Recognition of a loop surface on a DUF1573 protein by a helical minibinder

A proline, set between a leucine and a nearby isoleucine, offered its rigid, nonpolar ring from a loop of the target, a DUF1573 domain-containing protein from Chitinophagia. A 64-residue minibinder facing this loop was altered in steps, each made on the running best. All structures and binding effects described here were computed, and none was measured.

Target sequence: MKKIIAIASAALLLAAACKQTPSVPATDAAGQTVDATALVTAPADTVTYDTTTFTTIEWIDPIEKELGKLVPGKEIEITWRFRNSGQLPLIIENVGATCGCTIPEKPEQPFAPGQTGTIRAKFNGSGSGFILKQVFVTANTKPSREHTLVFKAEVTDKK

Starting binder: SMAERLRRFFAQYFRYIRDKGASPGMVRNILRLYEQYREELPEELERLYREVREKYREELPELQ

The predicted pose of the binder on its target:
Amino acid sequence: MKKIIAIASAALLLAAACKQTPSVPATDAAGQTVDATALVTAPADTVTYDTTTFTTIEWIDPIEKELGKLVPGKEIEITWRFRNSGQLPLIIENVGATCGCTIPEKPEQPFAPGQTGTIRAKFNGSGSGFILKQVFVTANTKPSREHTLVFKAEVTDKK
Amino acid sequence: SMAERLRRFFAQYFRYIRDKGASPGMVRNILRLYEQYREELPEELERLYREVREKYREELPELQ
Repeated sequence: MKKIIAIASAALLLAAACKQTPSVPATDAAGQTVDATALVTAPADTVTYDTTTFTTIEWIDPIEKELGKLVPGKEIEITWRFRNSGQLPLIIENVGATCGCTIPEKPEQPFAPGQTGTIRAKFNGSGSGFILKQVFVTANTKPSREHTLVFKAEVTDKK
Repeated sequence: SMAERLRRFFAQYFRYIRDKGASPGMVRNILRLYEQYREELPEELERLYREVREKYREELPELQ
């Protein structure tokens, strides 16, 4: 009996810590910095969402991919498969990238519970040497709406 | 209930699209998804649905 309290206490402490970690924002319209707490609580997806409308996502493929050596200037396609692991339709609301060298493709259909989908991005093969590129996905998912996909490679003529 | 979760789901997406907009393809697919469930959902969603359709009348003429 006493050991059930330890598990419940850990859950209660985590909940209390979450409530205690929200700092008071000091932001004003003057454009001054200082609102690190609002920025640190994660990108917009931690702002008072009604999570009863959210599902969950399971990444079938690793979210960080090592591609090895790529031929300079040769376009390739990178894919990340996912599954809607929750109970509501999964909506991919946005897919972006850090540079024009990487063109993401946003799947526009909803994904039913249990359905799989694919995030696709095309890389044009620009640059030389080691590269790291990011693809950002926003969806109606908990605990986070935002997902960062990464691919790493070396763009080189060497074999 | 699942019906209540779906009601909140559609209400949130319709309000978001009405207030902030979304890509025409995403709007089309959400409207089509709603149409699959609309007979099981409260009548109040129909107003939001019509507002979204009207907002995208020119971008999604196939919905008219």

In the binder's first helix, Leu6, Phe9 and Tyr13 covered target Leu88, Pro89 and Ile91, while binder Arg5, Gln12 and Tyr13 hydrogen-bonded to target Gln87, Thr53 and Glu93, respectively. The second helix reached across to a further target loop, from Glu108 to Pro110.

Step 1. Swapping binder phenylalanine 9 to alanine and serine 23 to aspartate was predicted to reduce binding greatly. Phe9 had rested on target Thr53, Pro89 and Ile91, whereas Ser23, in a binder loop, only grazed target Lys106 and Glu108. The variant could not be placed reliably. Removing the ring probably left a nonpolar gap, though the new carboxylate may also have repelled target Glu108.

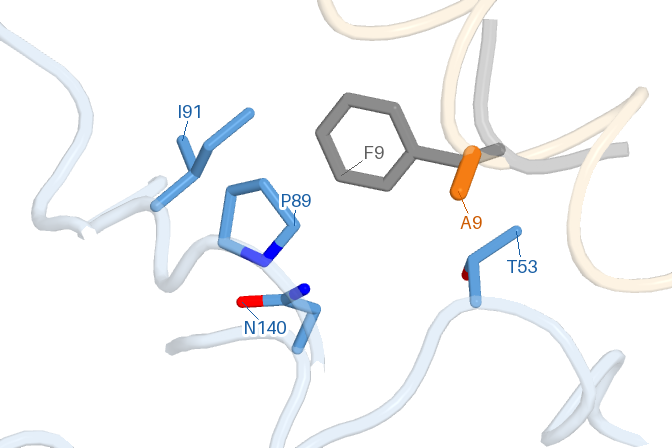
Phenylalanine 9 to alanine, with the old side chain gray, the new one orange, and target Thr53, Pro89, Ile91 and Asn140 blue. These views use one predicted model apiece and draw its polar contacts as dashes; the text counts only contacts that most of the models share.

Step 2. After leucine 6 to phenylalanine and leucine 33 to glutamate, modelled binding moved sharply downward from the running best. Binder Leu6 had touched target Leu88 and Pro89, and binder Leu33 had bridged target Pro89 and Pro110. No dependable arrangement emerged. Proline rings offer a carboxylate nothing in exchange for its lost water, and the larger residue at position 6 may have added crowding.

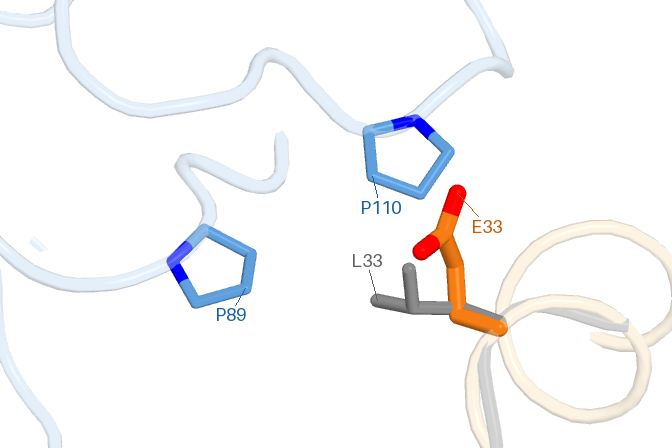
Leucine 33 to glutamate, overlaid on the earlier complex beside target Pro89 and Pro110.

Step 3. Arginine 5 to tyrosine, with phenylalanine 9 to leucine, strongly destabilized the predicted complex. Binder Arg5 had hydrogen-bonded to target Gln87 and leaned on target Leu88; the new contacts were uncertain. Removing a positive charge near target Lys142 did not rescue the pair. Tyrosine may have lacked arginine's flexible reach, or leucine the breadth of the phenyl ring.

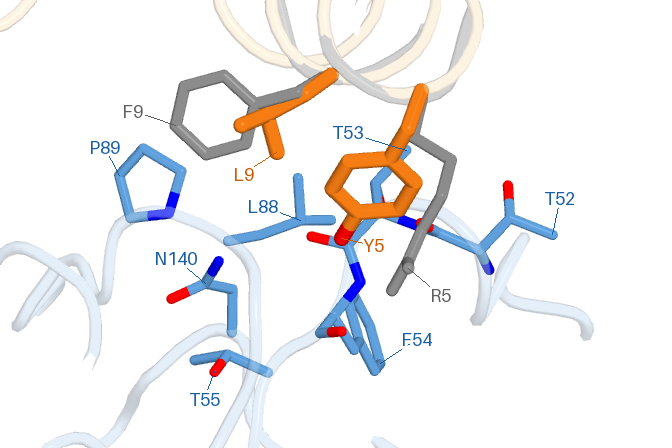
Arginine 5 to tyrosine and phenylalanine 9 to leucine, overlaid on the earlier complex near target Thr53, Leu88 and Pro89.

Step 4. For arginine 8 to lysine and leucine 33 to valine, the prediction was reduced binding. Binder Lys8 kept the charge and, much like arginine, merely brushed target Thr52 and Thr53. Binder Val33 made no lasting contact where leucine had met both target prolines. Being one carbon smaller, valine probably fell short of them, which made it the likelier cause.

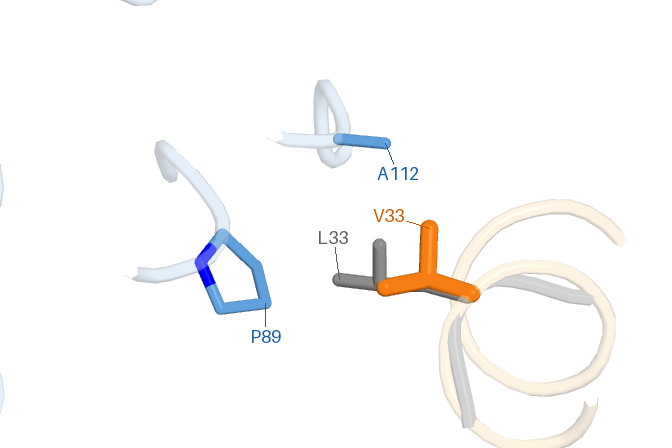
Leucine 33 to valine near target Pro89 and Ala112, with the old binder overlaid on the new complex.

Step 5. With glutamine 12 to asparagine and asparagine 29 to isoleucine, computed binding fell steeply. Binder Gln12 had hydrogen-bonded to target Thr53, and binder Asn29 to the backbone of target Glu108 while lying against target Gln109 and Pro110. The variant found no convincing position. A shorter amide might not have spanned the first bond, and a hydrocarbon side chain could not supply the second.

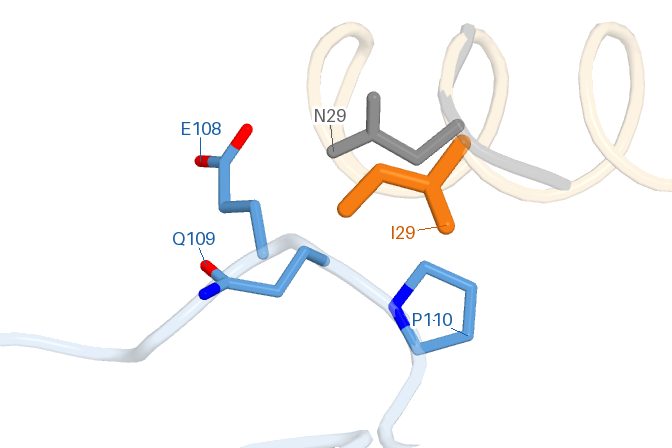
Asparagine 29 to isoleucine, overlaid on the earlier complex beside target Glu108, Gln109 and Pro110.

Step 6. The predicted outcome of leucine 6 to valine and serine 23 to alanine was a much less stable complex. Its geometry was unresolved. Since binder Ser23 had hardly met the target, suspicion fell on valine, which is shorter and less suited to a helix than leucine and may have failed to cover target Leu88 and Pro89.

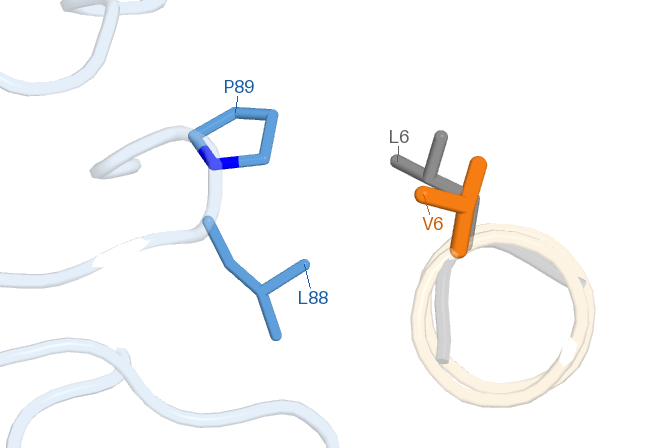
Leucine 6 to valine, overlaid on the earlier complex beside target Leu88 and Pro89.

Step 7. Leucine 6 to alanine and phenylalanine 9 to lysine were predicted to weaken binding severely. The original residues, about a helical turn apart, had formed a continuous nonpolar face over target Leu88, Pro89 and Ile91. No trustworthy interface replaced it, plausibly because one swap removed bulk and the other brought a charge to the same patch.

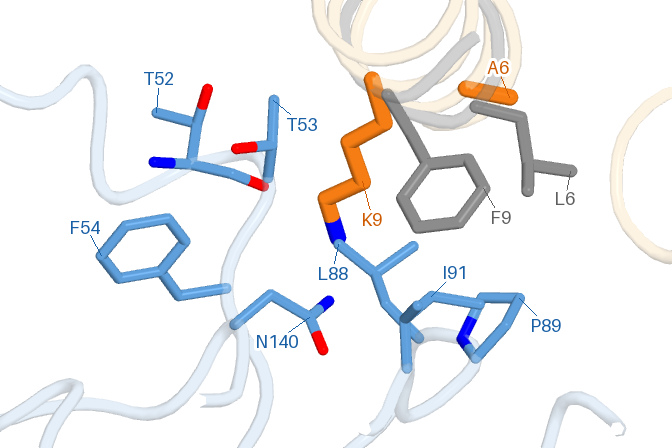
Leucine 6 to alanine and phenylalanine 9 to lysine, overlaid on the earlier complex near target Thr53, Leu88, Pro89 and Ile91.

Step 8. Following arginine 8 to asparagine and methionine 26 to tyrosine, modelled binding dropped far below the running best. Binder Arg8 had skimmed target Asp50, Thr52 and Thr53, and binder Met26 had made a backbone hydrogen bond to target Glu108. The variant's placement was uncertain, and these modest earlier contacts did not explain so large a loss.

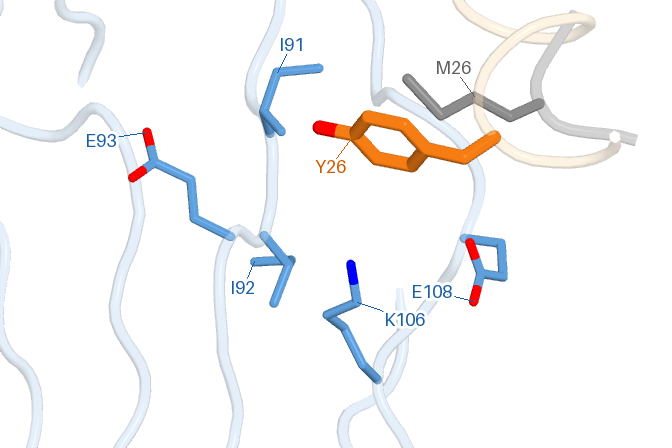
Methionine 26 to tyrosine, with target Ile91, Glu93, Lys106 and Glu108.

Step 9. Leucine 6 to valine, now with arginine 8 to tyrosine, greatly destabilized the computed complex. No reliable contacts could be assigned. Valine at binder position 6 had now fared badly beside two different peripheral swaps. This strengthened the inference that leucine's reach toward target Leu88 and Pro89 mattered, although neither step isolated it.

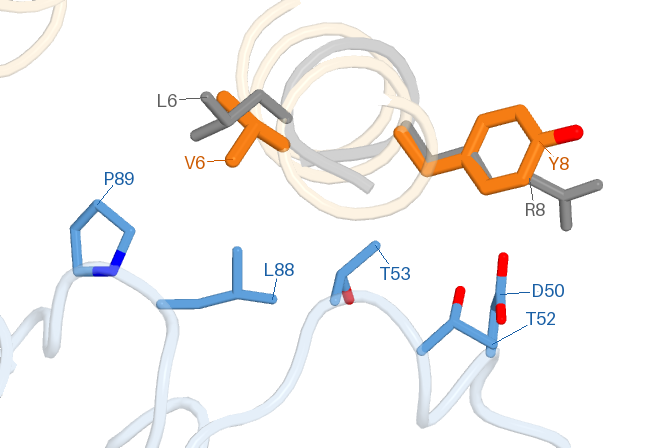
Leucine 6 to valine and arginine 8 to tyrosine, overlaid on the earlier complex near target Asp50, Thr52, Leu88 and Pro89.

Step 10. For arginine 5 to tryptophan and glutamine 12 to glutamate, the prediction was far weaker binding. The old residues had hydrogen-bonded to target Gln87 and Thr53, and the new ones had no clear seat. A rigid indole may have fitted poorly where arginine could bend, while glutamate lacked the amide's hydrogen-bond donor. The starting design remained the running best.

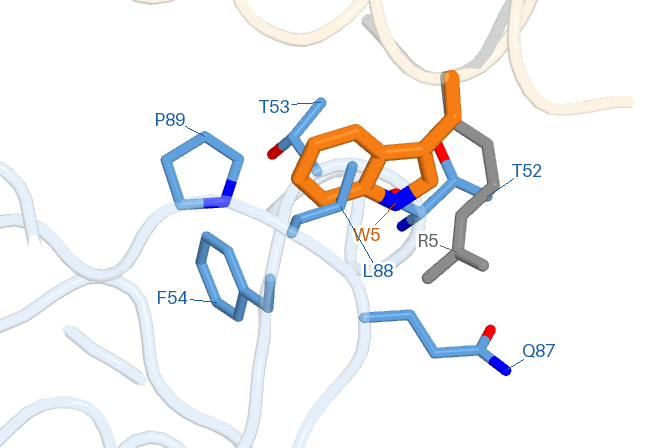
Arginine 5 to tryptophan, overlaid on the earlier complex near target Thr52, Phe54, Gln87 and Leu88.

Step 11. After methionine 26 to phenylalanine and leucine 33 to isoleucine, predicted binding moved upward. Where methionine had offered a backbone hydrogen bond, binder Phe26 lay against target Ile91, Gln109 and Pro110. Binder Ile33 kept both prolines and added target Phe111 and Ala112. The binder shifted, so that its Arg28 formed a salt bridge with target Glu108, its Ile30 met target Pro110 and its Arg5 met target Thr52. The hydrogen bonds to target Gln87 and Thr53 were lost, as was binder Leu6's contact with target Pro89. Broader nonpolar coverage and the new ion pair apparently outweighed these losses. Neither swap could be credited alone, and both were carried forward.

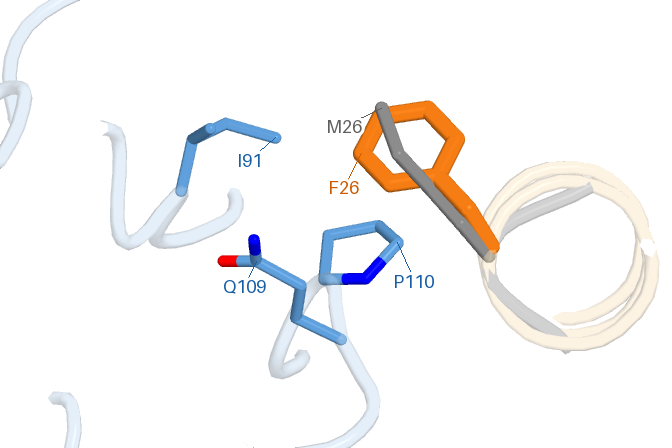
Methionine 26 to phenylalanine near target Ile91, Gln109 and Pro110, with the old binder overlaid on the new complex.

Step 12. Proline 24 to valine and isoleucine 30 to leucine stabilized the modelled complex further. The binder shifted again, but its position 24 still had no steady partner, and its Leu30 touched target Pro110 as isoleucine had. The contacts therefore did not explain the gain; a change in how the second helix formed or sat was one possibility. Both swaps joined the running best.

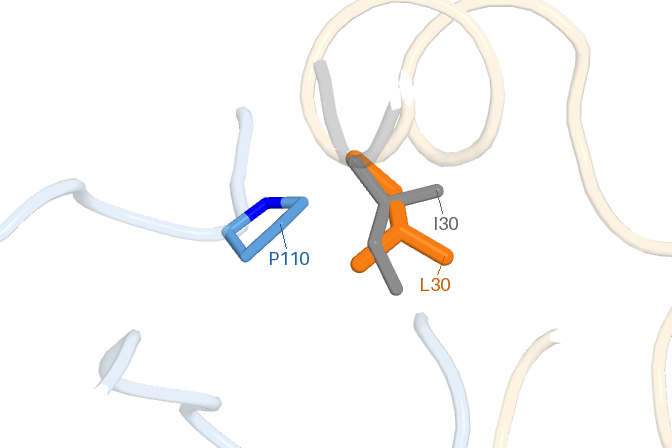
Isoleucine 30 to leucine beside target Pro110, with the old binder overlaid on the new complex.

Step 13. Glycine 25 to lysine and isoleucine 33 to leucine were predicted to leave binding about the same. Binder Lys25 settled against target Glu108, which glycine had only grazed, while binder Leu33 kept the prolines but gave up target Phe111 and Ala112. As the binder moved, its Tyr13 and Ser23 gained hydrogen bonds to target Glu93 and Glu108, and its Leu6 regained target Pro89. However, its Phe26 left target Gln109 and Pro110, and its Asn29 left that proline too. Gains and losses seemed to cancel, and neither swap was kept.

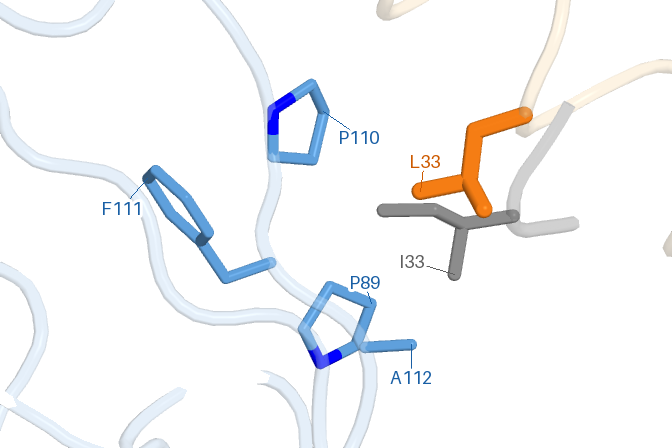
Isoleucine 33 to leucine, with target Pro89, Pro110, Phe111 and Ala112.

Step 14. With leucine 6 to tyrosine and phenylalanine 9 to arginine, computed binding moved far downward. In the running best, both binder residues touched target Leu88, and the phenyl ring also covered target Thr53, Pro89 and Ile91. The variant had no well-defined position. A bulky phenol and a charged guanidinium group probably suited this largely nonpolar surface poorly.

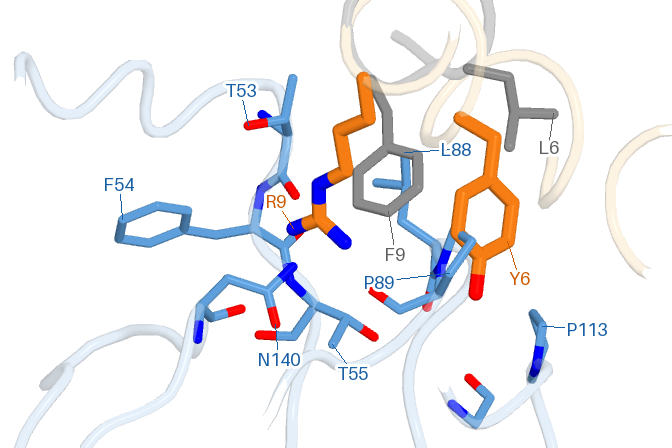
Leucine 6 to tyrosine and phenylalanine 9 to arginine, overlaid on the earlier complex near target Thr53, Leu88 and Pro89.

Step 15. The predicted outcome of serine 23 to proline and phenylalanine 26 to tyrosine was a large loss of complex stability. Binder position 23 had no lasting contact before or after. In the shifted complex, binder Tyr26 retained target Gln109 and Pro110 but lost target Ile91. The added hydroxyl may have resisted burial there, although proline could also have distorted the binder's loop.

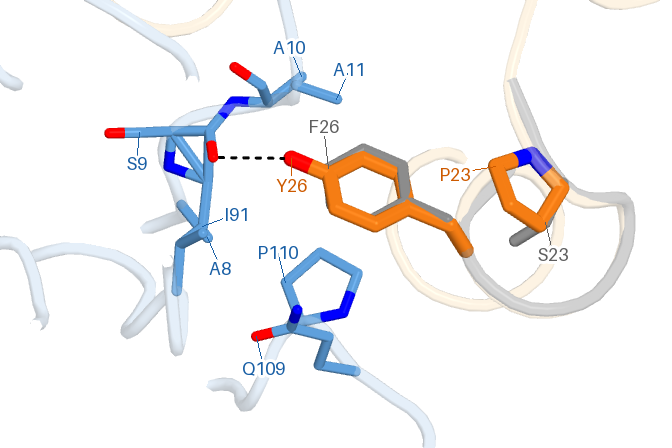
Serine 23 to proline and phenylalanine 26 to tyrosine, with target Ile91, Gln109 and Pro110 and the old binder overlaid on the new complex.

Step 16. For alanine 22 to tyrosine and arginine 28 to leucine, the prediction was greatly reduced binding. Binder Tyr22 just reached target Lys106, where alanine had made no steady contact, and binder Leu28 offered nothing in place of the salt bridge to target Glu108. The binder shifted, and its Ile33 slipped off target Pro89. The ion pair may have helped hold the second helix in register.

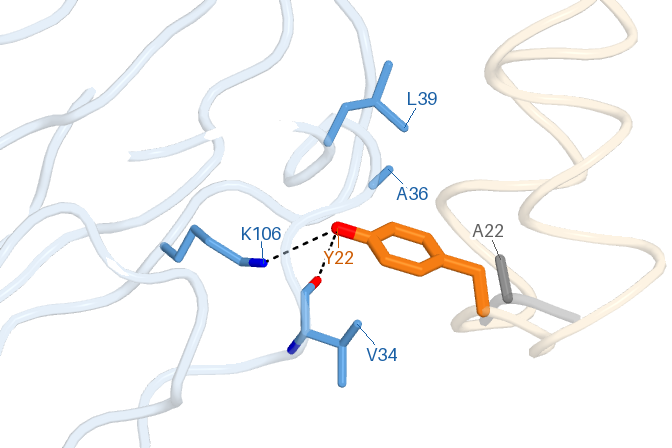
Alanine 22 to tyrosine, with target Val34, Ala36, Leu39 and Lys106.

Step 17. After serine 23 to alanine and phenylalanine 26 to histidine, modelled binding fell sharply. No credible placement remained. Binder Ser23 had lacked a steady partner, so the likelier cause was histidine, whose smaller, more polar ring may have covered target Ile91, Gln109 and Pro110 poorly. An effect on the binder's loop could not be excluded, since every swap of its Ser23 had accompanied a large loss.

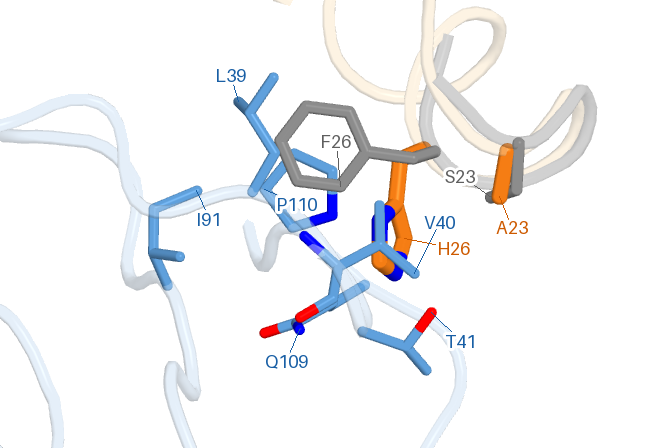
Serine 23 to alanine and phenylalanine 26 to histidine, overlaid on the earlier complex with target Ile91, Gln109 and Pro110.

The best design overall came from step 12. It carried Val24, Phe26, Leu30 and Ile33, was predicted to bind far better than the start, and had a confidently modelled interface.

Final binder: SMAERLRRFFAQYFRYIRDKGASVGFVRNLLRIYEQYREELPEELERLYREVREKYREELPELQ

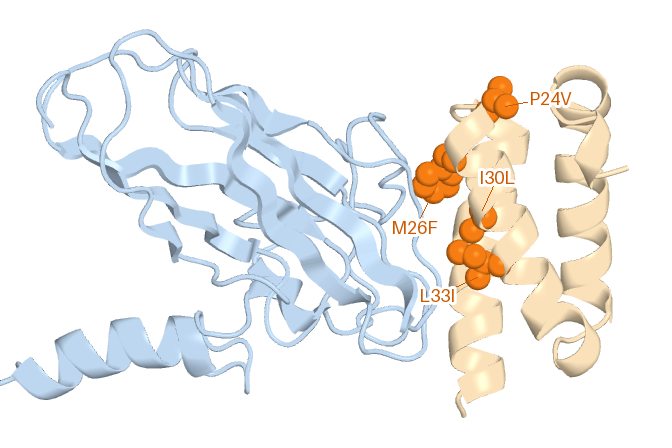
The whole final complex, with the target pale blue, the binder pale orange and side chains that differ from the start as orange spheres.

The predictions favored a nonpolar face spanning target Leu88, Pro89, Ile91 and Pro110. On the binder's first helix, this meant leucine at 6 and phenylalanine at 9, flanked by Tyr13 against target Ala38 and Ile91. On the second, it meant phenylalanine at 26, leucine at 30, and isoleucine or leucine at 33, large enough to reach both target prolines.

Around that face, the favored design kept polar side chains. Binder Arg5 hydrogen-bonded to the backbone of target Thr52 and Phe54, binder Arg8 to target Thr52, and binder Asn29 to the backbone of target Gln109, while binder Arg28 paired with target Glu108.

Because swaps always came in pairs, preferences at single positions remained inferences. With that caution, the predictions argued against charge at binder positions 9 and 33, smaller side chains at 6, 9 and 33, aromatic rings at 5 and 6, and polar rings at 26. They also discouraged replacing binder Ser23, or trading the polar contacts of binder Arg28 and Asn29 for plain hydrocarbon.